# An antibody Fv against an XRE family transcriptional regulator

Let us begin with the surface the antibody covered. It was a mostly helical face of an XRE family transcriptional regulator, where leucines and phenylalanines lay among acidic side chains and a lysine. Every structure and binding outcome you will meet here came from computation, and none from measurement.

The target sequence was: MAKQMTFKDLYLREKEKPTPAQSFIEDIAELTKRSANTVRMWLQGKQTPDALAQSLIAEKFDIDVSTLFPEN

The starting Fv was: VH: QVQLVQSGSELKKPGASVKVSCKASEYTFTKHLMNWVKQAPGQGFEWMGWILPSVGKTTYAQGFTGRFVFSLDTSVSTAYLQISSLKAEDTATYYCANIRGGPIAYWGQGTTVTVSS VL: DVVMTQTPPSLPVNPGEPASISCRSSQSLLKYSYLTILHWYLQKPGQSPQLLIYKISNRASGVPDRFSGSGSGTDFTLKISWVEAEDVGVYFCSQDRAFSYTFGGGTKLEIK

Computed backbone of the complex, before any changes:
């Protein structure tokens, strides 16, 4: 017997979709082959992306790596 | 604007090797991924992988992890594709290609490698 | 890997008539807004490929406005409002998930 989707079930499905910020984090994680938590650590300044990760991010956004990561 | 100029077509026998060059006319050669793409006669495209000149890091697509080697000479802004132990199925046109933000935006003119007995 | 399935493989068209080319991905290309990107290329006879449409619907520089791209999820379409003789060639879709590229098999556009 298939369970019907209630109005509340529909809302909960939509609520579970990522926010724009979460989507950005997940995209960067996939791009660099790192976890979402690692990307959050980069954003918090607790870790720094390595040279490869910096280059891939810079290439994706077509922004010079030294502009995007000026503290290197 | 980026221009990618590749070396000339090659006729080879099975078991030989070939090295295709791709010279980039740009001042930022080291900052962009250099892709290699194969197009067999009458067929579509197979992405072979890329090399990032600034780091020297390579990525090979599945199916291209053996006899195919990407390399660089940054002093002359040139990327290389070397194929060893050539087989008949390596007969194809090979392209070097740069991306900008996602799409492959700039393609070399192609180098045709023909492998025949 | 994301498989791109392109139809039709051959498309004969009279000059001045519309054309439509379909591209289907094995996975949704709308999972992430920054990563999942679909592009279209044209390879004219004897030439290397050229970028035609990027990011689903954006025309590359110099591409006439009779070319348009659309689609979402797994289904994408390239349309030519009216075909001209210079449009002859092979059209390819591609995706660039995390700089890992796959291409459709191609659609050869021919003048009837």
């Amino acid at each position: 017997m298939a369970k019907q989707m209630t109005f509340k079930d529909l809302y909960l499905r939509e609520k579970e979709k990522p926010t724009p910020a979460q989507s950005f984090i997940e995209d960067i994680a996939e791009l660099t082959k790192r976890s979402a938590n690692t990307v959050r650590m980069w954003l918090q300044g607790k870790q720094t992306p390595d040279a490869l990760a910096q280059s891939l991010i810079a290439e994706k956004f077509d922004i010079d790596v030294s502009t995007l990561f000026p503290e290197n | 604007q980026v221009q990618l100029v590749q070396s000339g077509s090659e006729l080879k026998k099975p078991g030989a090797s070939v090295k295709v060059s791709c010279k980039a006319s740009e001042y930022t050669f080291t900052k962009h991924l250099m892709n290699w793409v194969k197009q067999a006669p009458g067929q579509g495209f197979e992405w072979m992988g890329w090399i990032l000149p600034s780091v020297g890091k390579t990525t090979y697509a599945q199916g291209f992890t053996g006899r195919f080697v990407f390399s660089l000479d940054t002093s002359v802004s040139t990327a290389y594709l070397q194929i060893s132990s050539l087989k008949a199925e390596d007969t194809a046109t090979y392209y070097c290609a740069n991306i900008r933000g996602g799409p492959i935006a700039y393609w070399g003119q192609g180098t045709t490698v023909t492998v025949s007995s | 890997d994301v498989v791109m399935t392109q139809t039709p493989p051959s498309l004969p068209v009279n000059p001045g008539e519309p054309a439509s080319i379909s591209c289907r991905s094995s996975q949704s290309l709308l999972k992430y807004s920054y990563l999942t990107i679909l592009h279209w290329y044209l390879q004219k006879p004897g030439q290397s490929p050229q970028l035609l449409i990027y990011k689903i619907s954006n025309r590359a520089s110099g591409v006439p406005d009779r070319f348009s791209g659309s689609g979402s999820g797994t289904d994408f379409t390239l349309k030519i409002s009216w075909v001209e003789a210079e449009d002859v060639g092979v059209y390819f879709c591609s995706q660039d998930r995390a700089f890992s590229y796959t291409f459709g098999g191609g659609t050869k556009l021919e003048i009837k």

I will call the heavy chain HC and the light chain LC, numbering each sequentially rather than by an antibody scheme. Each candidate was built on the best design up to that point, the template, and compared with it.

## Around the target's Glu59 and Lys60

We started with HC I99G, in CDR-H3, where isoleucine rested against the target's Glu59. The binder's predicted affinity held steady, and the template stayed. Glycine only grazed Glu59, and HC Leu52 lost the target's Ser55, so those contacts apparently mattered little.

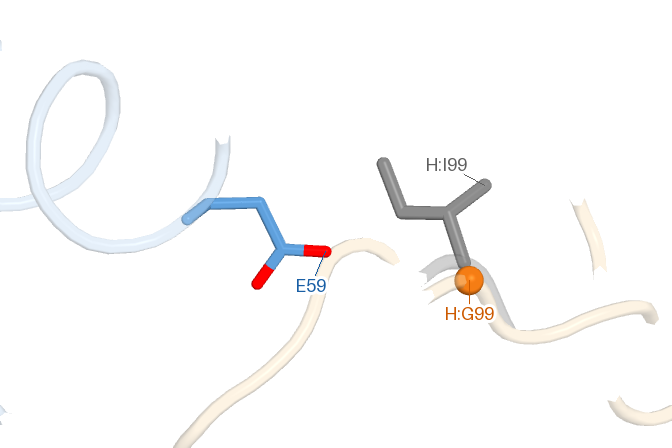
HC I99G beside Glu59, with the old side chain gray, the new one orange and target residues blue. Only one of the repeated predictions is pictured each time, with dashes for its possible hydrogen bonds; the description keeps to bonds found in a majority of the models.

Next came HC H32Y with LC D96N. The histidine had packed against and hydrogen-bonded to the target's Glu59, while the aspartate formed a salt bridge with its Lys60. The computed verdict was weaker binding, and no reliable pose emerged. Tyrosine is longer than histidine and asparagine lacks aspartate's charge, so either substitution could have disrupted a polar pairing.

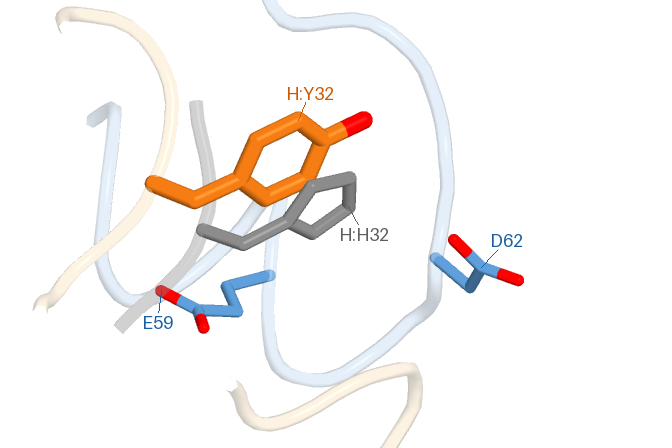
HC H32Y with the target's Glu59 and Asp62.

LC F99W enlarged a CDR-L3 ring that lay against the target's Leu31, Leu56, Glu59 and Lys60. Under this substitution, the modelled interface became neither stronger nor weaker. Tryptophan kept only Leu31, but LC Tyr34 reached the target's Ser23 and LC Asp96 gained a backbone hydrogen bond to Lys60, perhaps compensating.

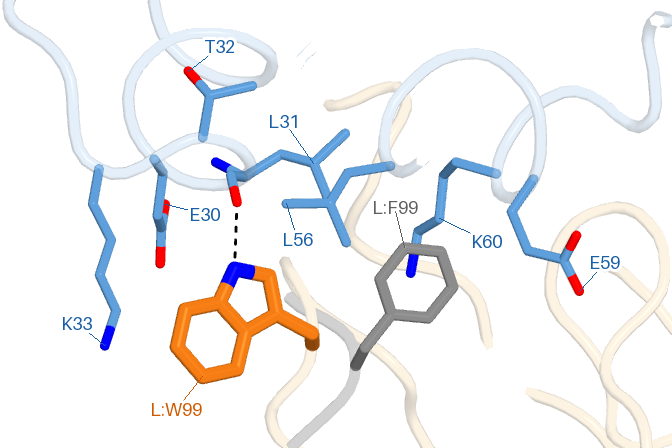
LC F99W among target residues including Leu31, Leu56, Glu59 and Lys60.

HC L33Y replaced a CDR-H1 leucine that met the target's Glu59 through packing and a backbone hydrogen bond. With it, the predicted complex seemed more loosely bound, and its arrangement was uncertain. My inference is that tyrosine was too bulky for a spot where the backbone approached the target so closely.

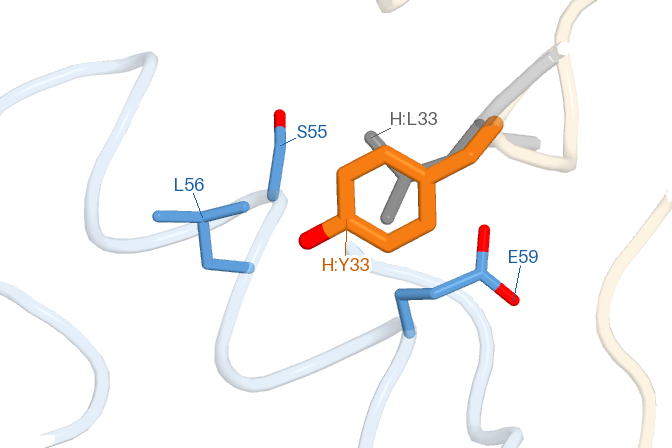
HC L33Y, laid onto the template's pose, with the target's Ser55, Leu56 and Glu59.

## The target's phenylalanines and leucines

Now consider LC Y34H, in CDR-L1. The tyrosine lay on the target's Phe24 and Phe61 and made a backbone hydrogen bond with Asp27. Predicted affinity did not move. Histidine retained only Phe61, while HC Leu33 picked up the target's Leu56 and LC Ala98 its Leu31. That extra packing may have offset the smaller ring.

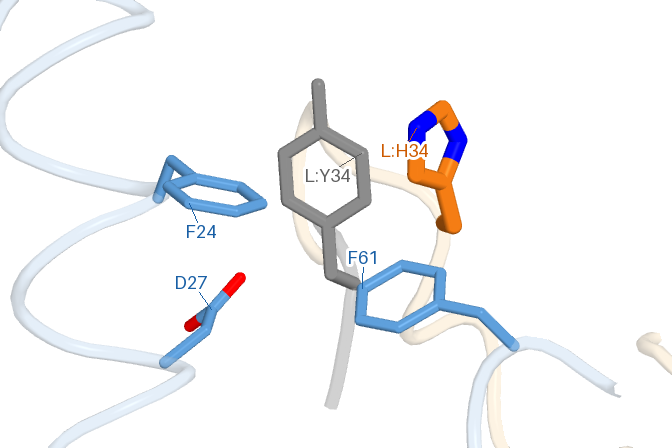
LC Y34H with the target's Phe24, Asp27 and Phe61.

LC F99Y added a hydroxyl to the ring touching the target's Leu31, Leu56, Glu59 and Lys60. The computed verdict was no change from the template. Tyrosine held the leucines but released the charged residues, and HC Leu52 met the target's own Leu52. The position seemed to tolerate different rings that preserved hydrophobic contact.

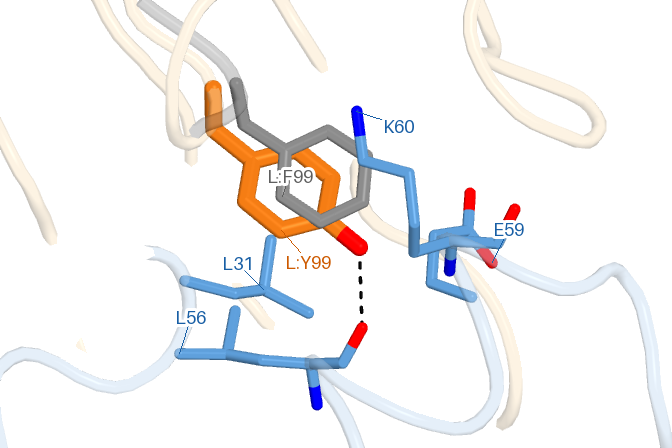
LC F99Y with the target's Leu31, Leu56, Glu59 and Lys60.

HC W50T exchanged the CDR-H2 tryptophan that covered the target's Leu56. Under this substitution, the modelled interface became weaker, and the binder could not be placed with confidence. Threonine probably could not replace the broad surface with which the indole shielded that leucine from water.

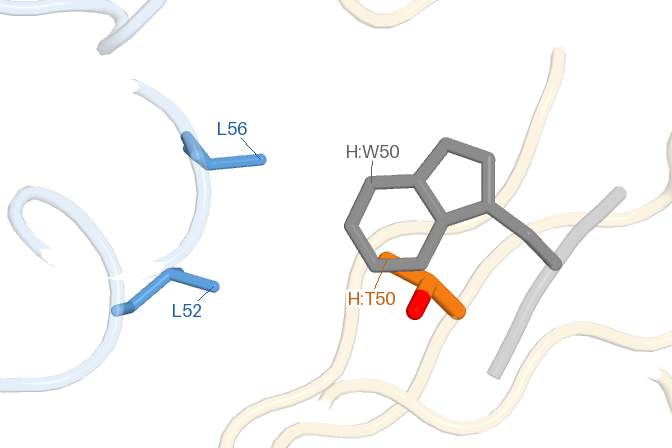
HC W50T with the target's Leu52 and Leu56.

LC L30P altered a CDR-L1 leucine that had no consistent contact with the target. With it, the predicted complex seemed more tightly bound, and this candidate became the template. Proline stayed off the target too. However, HC Leu33, HC Leu52 and LC Ala98 gained packing on the target's Leu56, Leu52 and Leu31, respectively, while LC Arg97 lost its packing on Glu30 but kept the salt bridge. Similar gains had appeared earlier without benefit, so contacts alone do not explain this. Proline may have stiffened the loop in a useful shape.

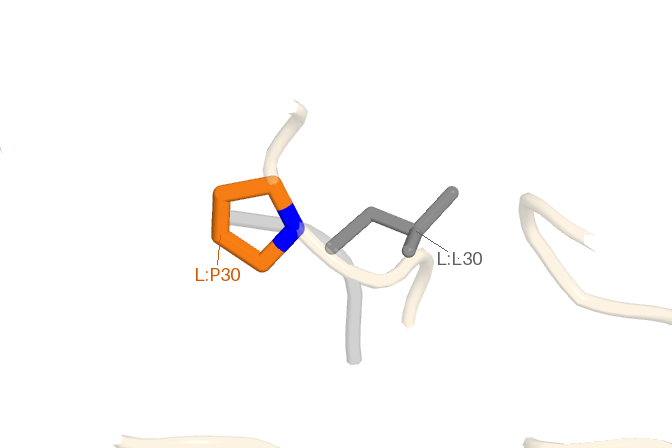
LC L30P, with no target residue near enough to draw.

## The rim and the center of the interface

The following candidate combined LC Y34D and LC R97G. The tyrosine had engaged the target's Phe24, Phe61 and Asp27, and the arginine had paired with its Glu30. Predicted affinity fell, and no trustworthy pose was found. Aspartate would bring negative charge near Asp27, and glycine would give up a salt bridge; either could have been responsible.

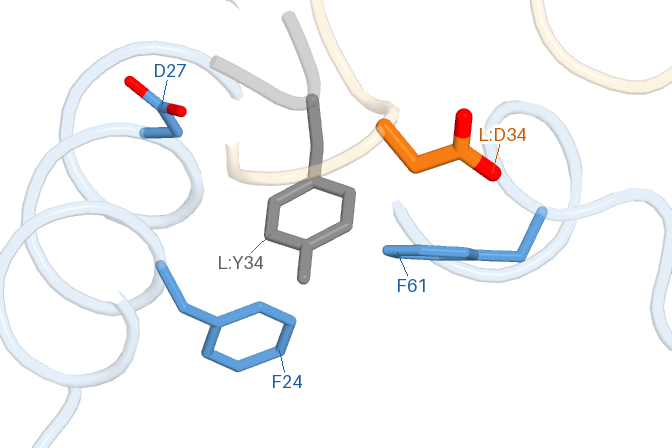
LC Y34D with the target's Phe24, Asp27 and Phe61.

HC V55K arrived with HC R100M. The valine had just brushed the target's Ala51 and Leu52, and the arginine its Glu59 and Asp62. The computed verdict was weakened binding, with the pose unresolved. Plausibly lysine suited a nonpolar patch poorly, or the acidic residues nearby favored arginine's charge.

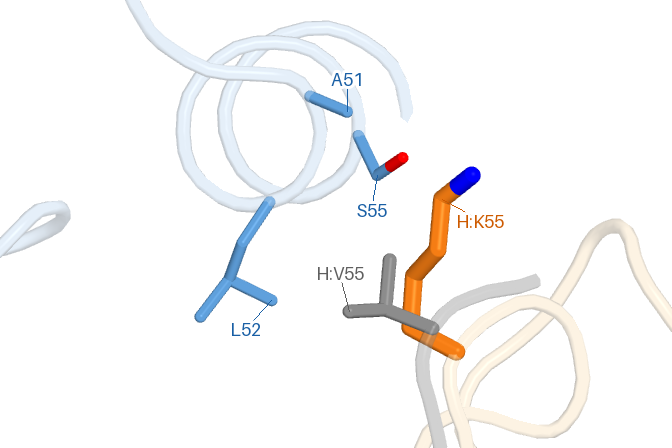
HC V55K with the target's Ala51, Leu52 and Ser55.

Then we had HC V55L with LC F99L, replacing the valine at the edge of the target's Ala51 and Leu52 and the ring on its Leu31, Leu56, Glu59 and Lys60. Under this pair, the modelled interface became stronger, and both substitutions entered the template. HC Leu55 now packed against Ala51 and Leu52, while LC Leu99 kept the ring's partners. HC His32 and Gly101 lost packing and a backbone hydrogen bond, respectively, at Glu59, and HC Leu52 left the target's Leu52. Leucine's longer reach at HC 55 is an attractive explanation, although neither substitution was tested alone.

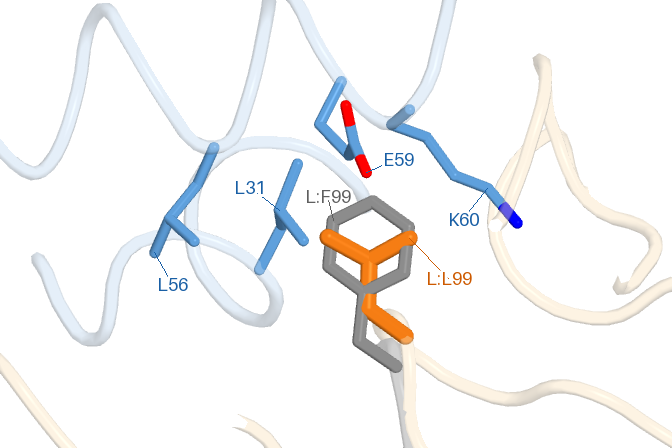
LC F99L with the target's Leu31, Leu56, Glu59 and Lys60.

HC P103A changed a CDR-H3 proline that made no lasting contact with the target. With it, the predicted complex seemed just as tightly bound, so the template stayed. Alanine also stood clear, suggesting that this loop did not depend on the proline's rigidity.

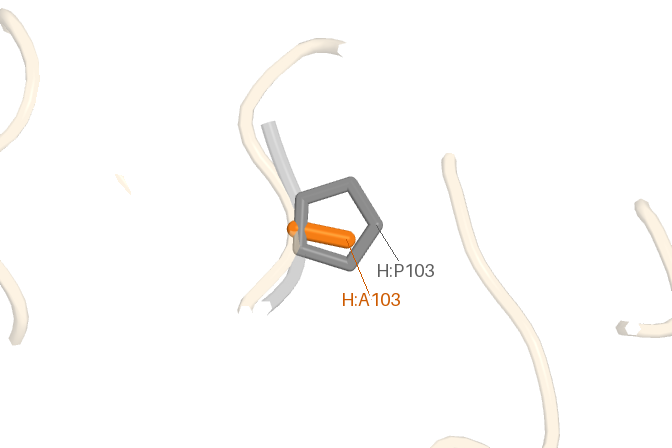
HC P103A, with no target residue within drawing range.

## The light-chain loops and CDR-H2

LC Y34E was paired with LC D96N, at the tyrosine on the target's Phe24, Phe61 and Asp27 and the aspartate bridging to its Lys60. Predicted affinity fell. Glutamate made no stable contact and asparagine hardly reached Lys60, though LC Leu35 gained the target's Phe61. Losing aromatic packing or losing the salt bridge could each account for this. Both kinds of change had appeared in earlier candidates predicted to be weaker, but never alone.

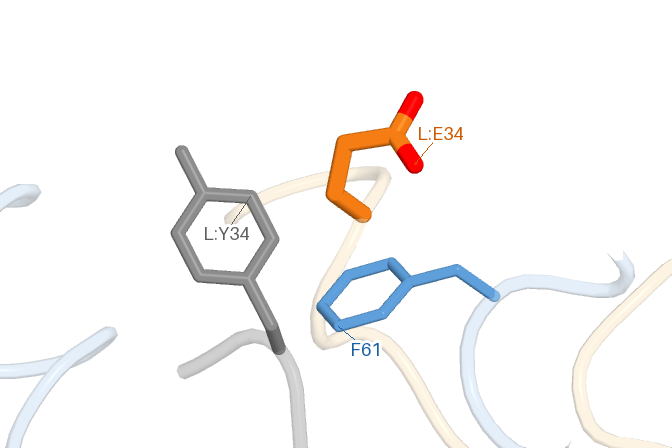
LC Y34E near the target's Phe61, with the old binder laid onto the new pose.

LC Y34F came with LC L35Q. The tyrosine had those same partners, while the leucine lay against the target's Asp27, Glu30 and Leu31 and made a backbone hydrogen bond with Lys60. Computed binding was unchanged, and neither substitution was kept. Phenylalanine held Phe24 and Phe61 without the Asp27 bond, and glutamine only skimmed Lys60 and Phe61. LC Tyr32 lost the target's Pro20, while LC Asp96 added a backbone hydrogen bond to Lys60. I infer that the ring at LC 34 mattered more than its hydroxyl.

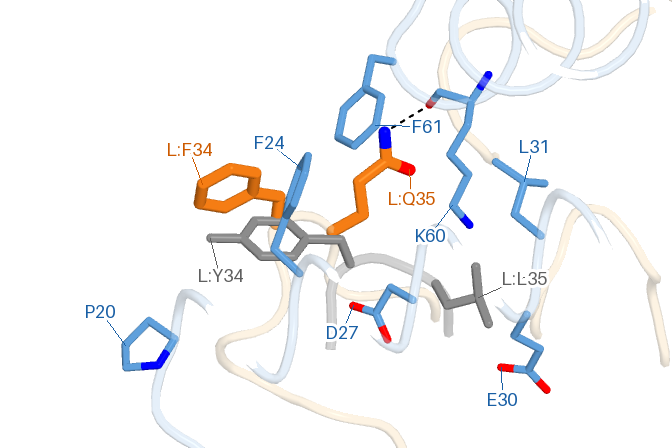
LC Y34F and L35Q with target residues including Phe24, Asp27, Leu31, Lys60 and Phe61.

HC K57E reversed the charge of a lysine that leaned on the target's Leu52. Under this substitution, the modelled interface was no stronger and no weaker, and lysine stayed. Glutamate leaned on the same leucine, so the contact probably relied on the side chain's carbon stem.

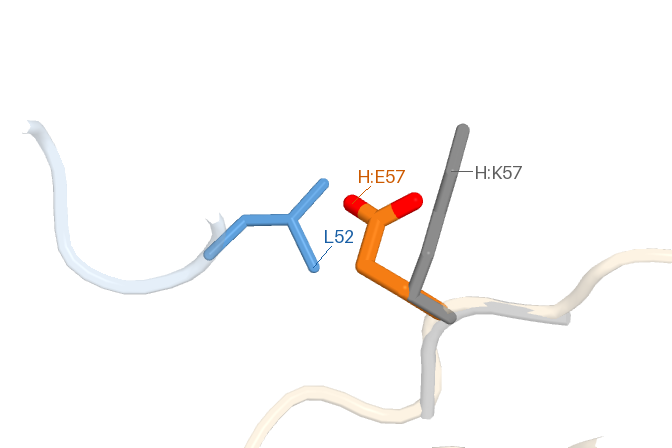
HC K57E with the target's Leu52.

Another candidate carried HC I99G with LC L29I, L35I and I37D. HC Ile99 had barely reached the target's Glu59, and LC Leu29 and Ile37 had no regular partners on the target. LC Leu35 had engaged Asp27, Glu30, Leu31 and Lys60. With these substitutions, the predicted complex seemed more tightly bound, and all four joined the template.

Each new residue had the same contacts as its predecessor, or the same lack of them. Elsewhere, HC Gly101 recovered its backbone hydrogen bond with Glu59, and LC Tyr34 added packing on the target's Ser23 and Asp27. The loops may have settled more favorably, but no single substitution can take the credit; I99G alone had been neutral on the starting design.

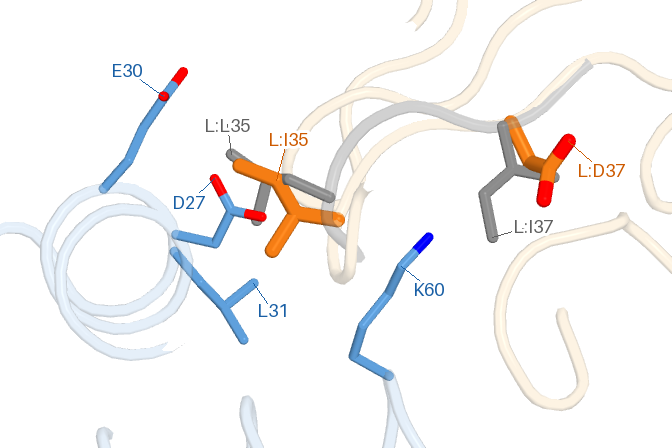
LC L35I and I37D with the target's Asp27, Glu30, Leu31 and Lys60.

HC L52V was combined with LC R97K, A98I and L99F. HC Leu52 had touched the target's Ser55, LC Arg97 had bridged to Glu30, LC Ala98 had met Leu31, and LC Leu99 had covered Leu31, Glu59 and Lys60. Predicted affinity fell. Isoleucine added Glu30 and phenylalanine added Leu56, but HC Leu33 lost Leu56, valine only grazed the target's Leu52 and Ser55, and lysine scarcely reached Glu30. The added bulk apparently failed to repay the lost salt bridge and packing, though the individual effects remain unknown.

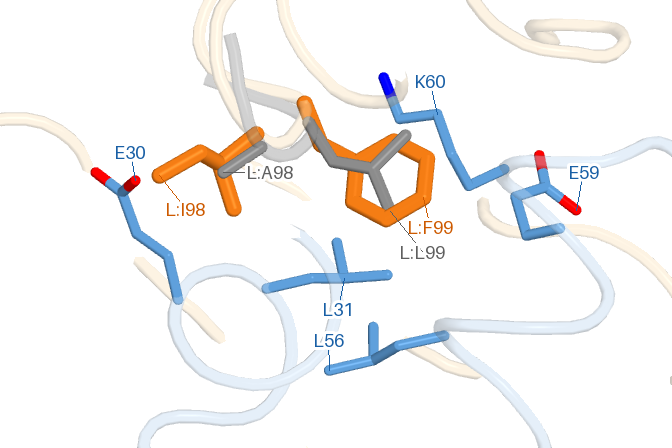
LC L99F and A98I with the target's Glu30, Leu31, Leu56, Glu59 and Lys60.

## The whole interface

The best design therefore carried HC V55L and I99G with LC L29I, L30P, L35I, I37D and F99L. It was predicted to bind far better than the starting Fv, with moderate confidence in the modelled interface.

Its sequence was: VH: QVQLVQSGSELKKPGASVKVSCKASEYTFTKHLMNWVKQAPGQGFEWMGWILPSLGKTTYAQGFTGRFVFSLDTSVSTAYLQISSLKAEDTATYYCANGRGGPIAYWGQGTTVTVSS VL: DVVMTQTPPSLPVNPGEPASISCRSSQSIPKYSYITDLHWYLQKPGQSPQLLIYKISNRASGVPDRFSGSGSGTDFTLKISWVEAEDVGVYFCSQDRALSYTFGGGTKLEIK

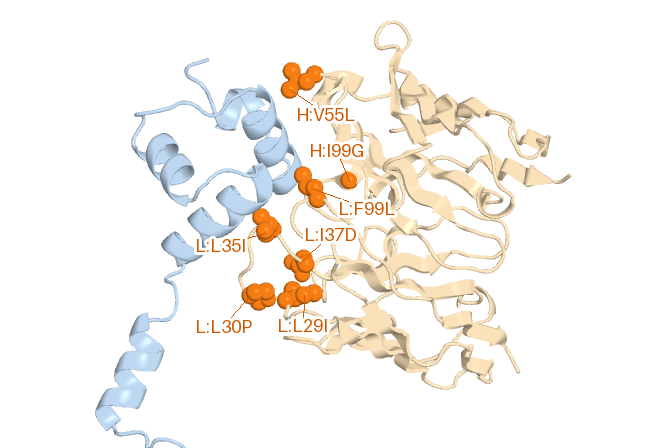
The final complex, with the target pale blue, the binder pale orange and side chains that differ from the start as orange spheres.

So what did this target want? The predictions favored nonpolar cover for its leucines: tryptophan at HC 50 and leucine at HC 33 over Leu56, leucine at HC 55 over Ala51 and Leu52, and aliphatic residues at LC 35 and 99 over Leu31, although both of those positions tolerated alternatives. They favored a ring at LC 34 beside the target's Phe24 and Phe61, and proline behind the interface at LC 30.

They also favored keeping the polar partners: HC His32 and the backbones of HC 33 and 101 at the target's Glu59, LC Asp96 at Lys60, and LC Arg97 at Glu30. HC Lys31 paired with the target's Asp64 but was never varied.

The clearest things to avoid, by these predictions, were tyrosine at HC 33 and a small polar residue at HC 50. Acids at LC 34, lysine at HC 55 and broken salt bridges were also disfavored, though that evidence came only from combined substitutions.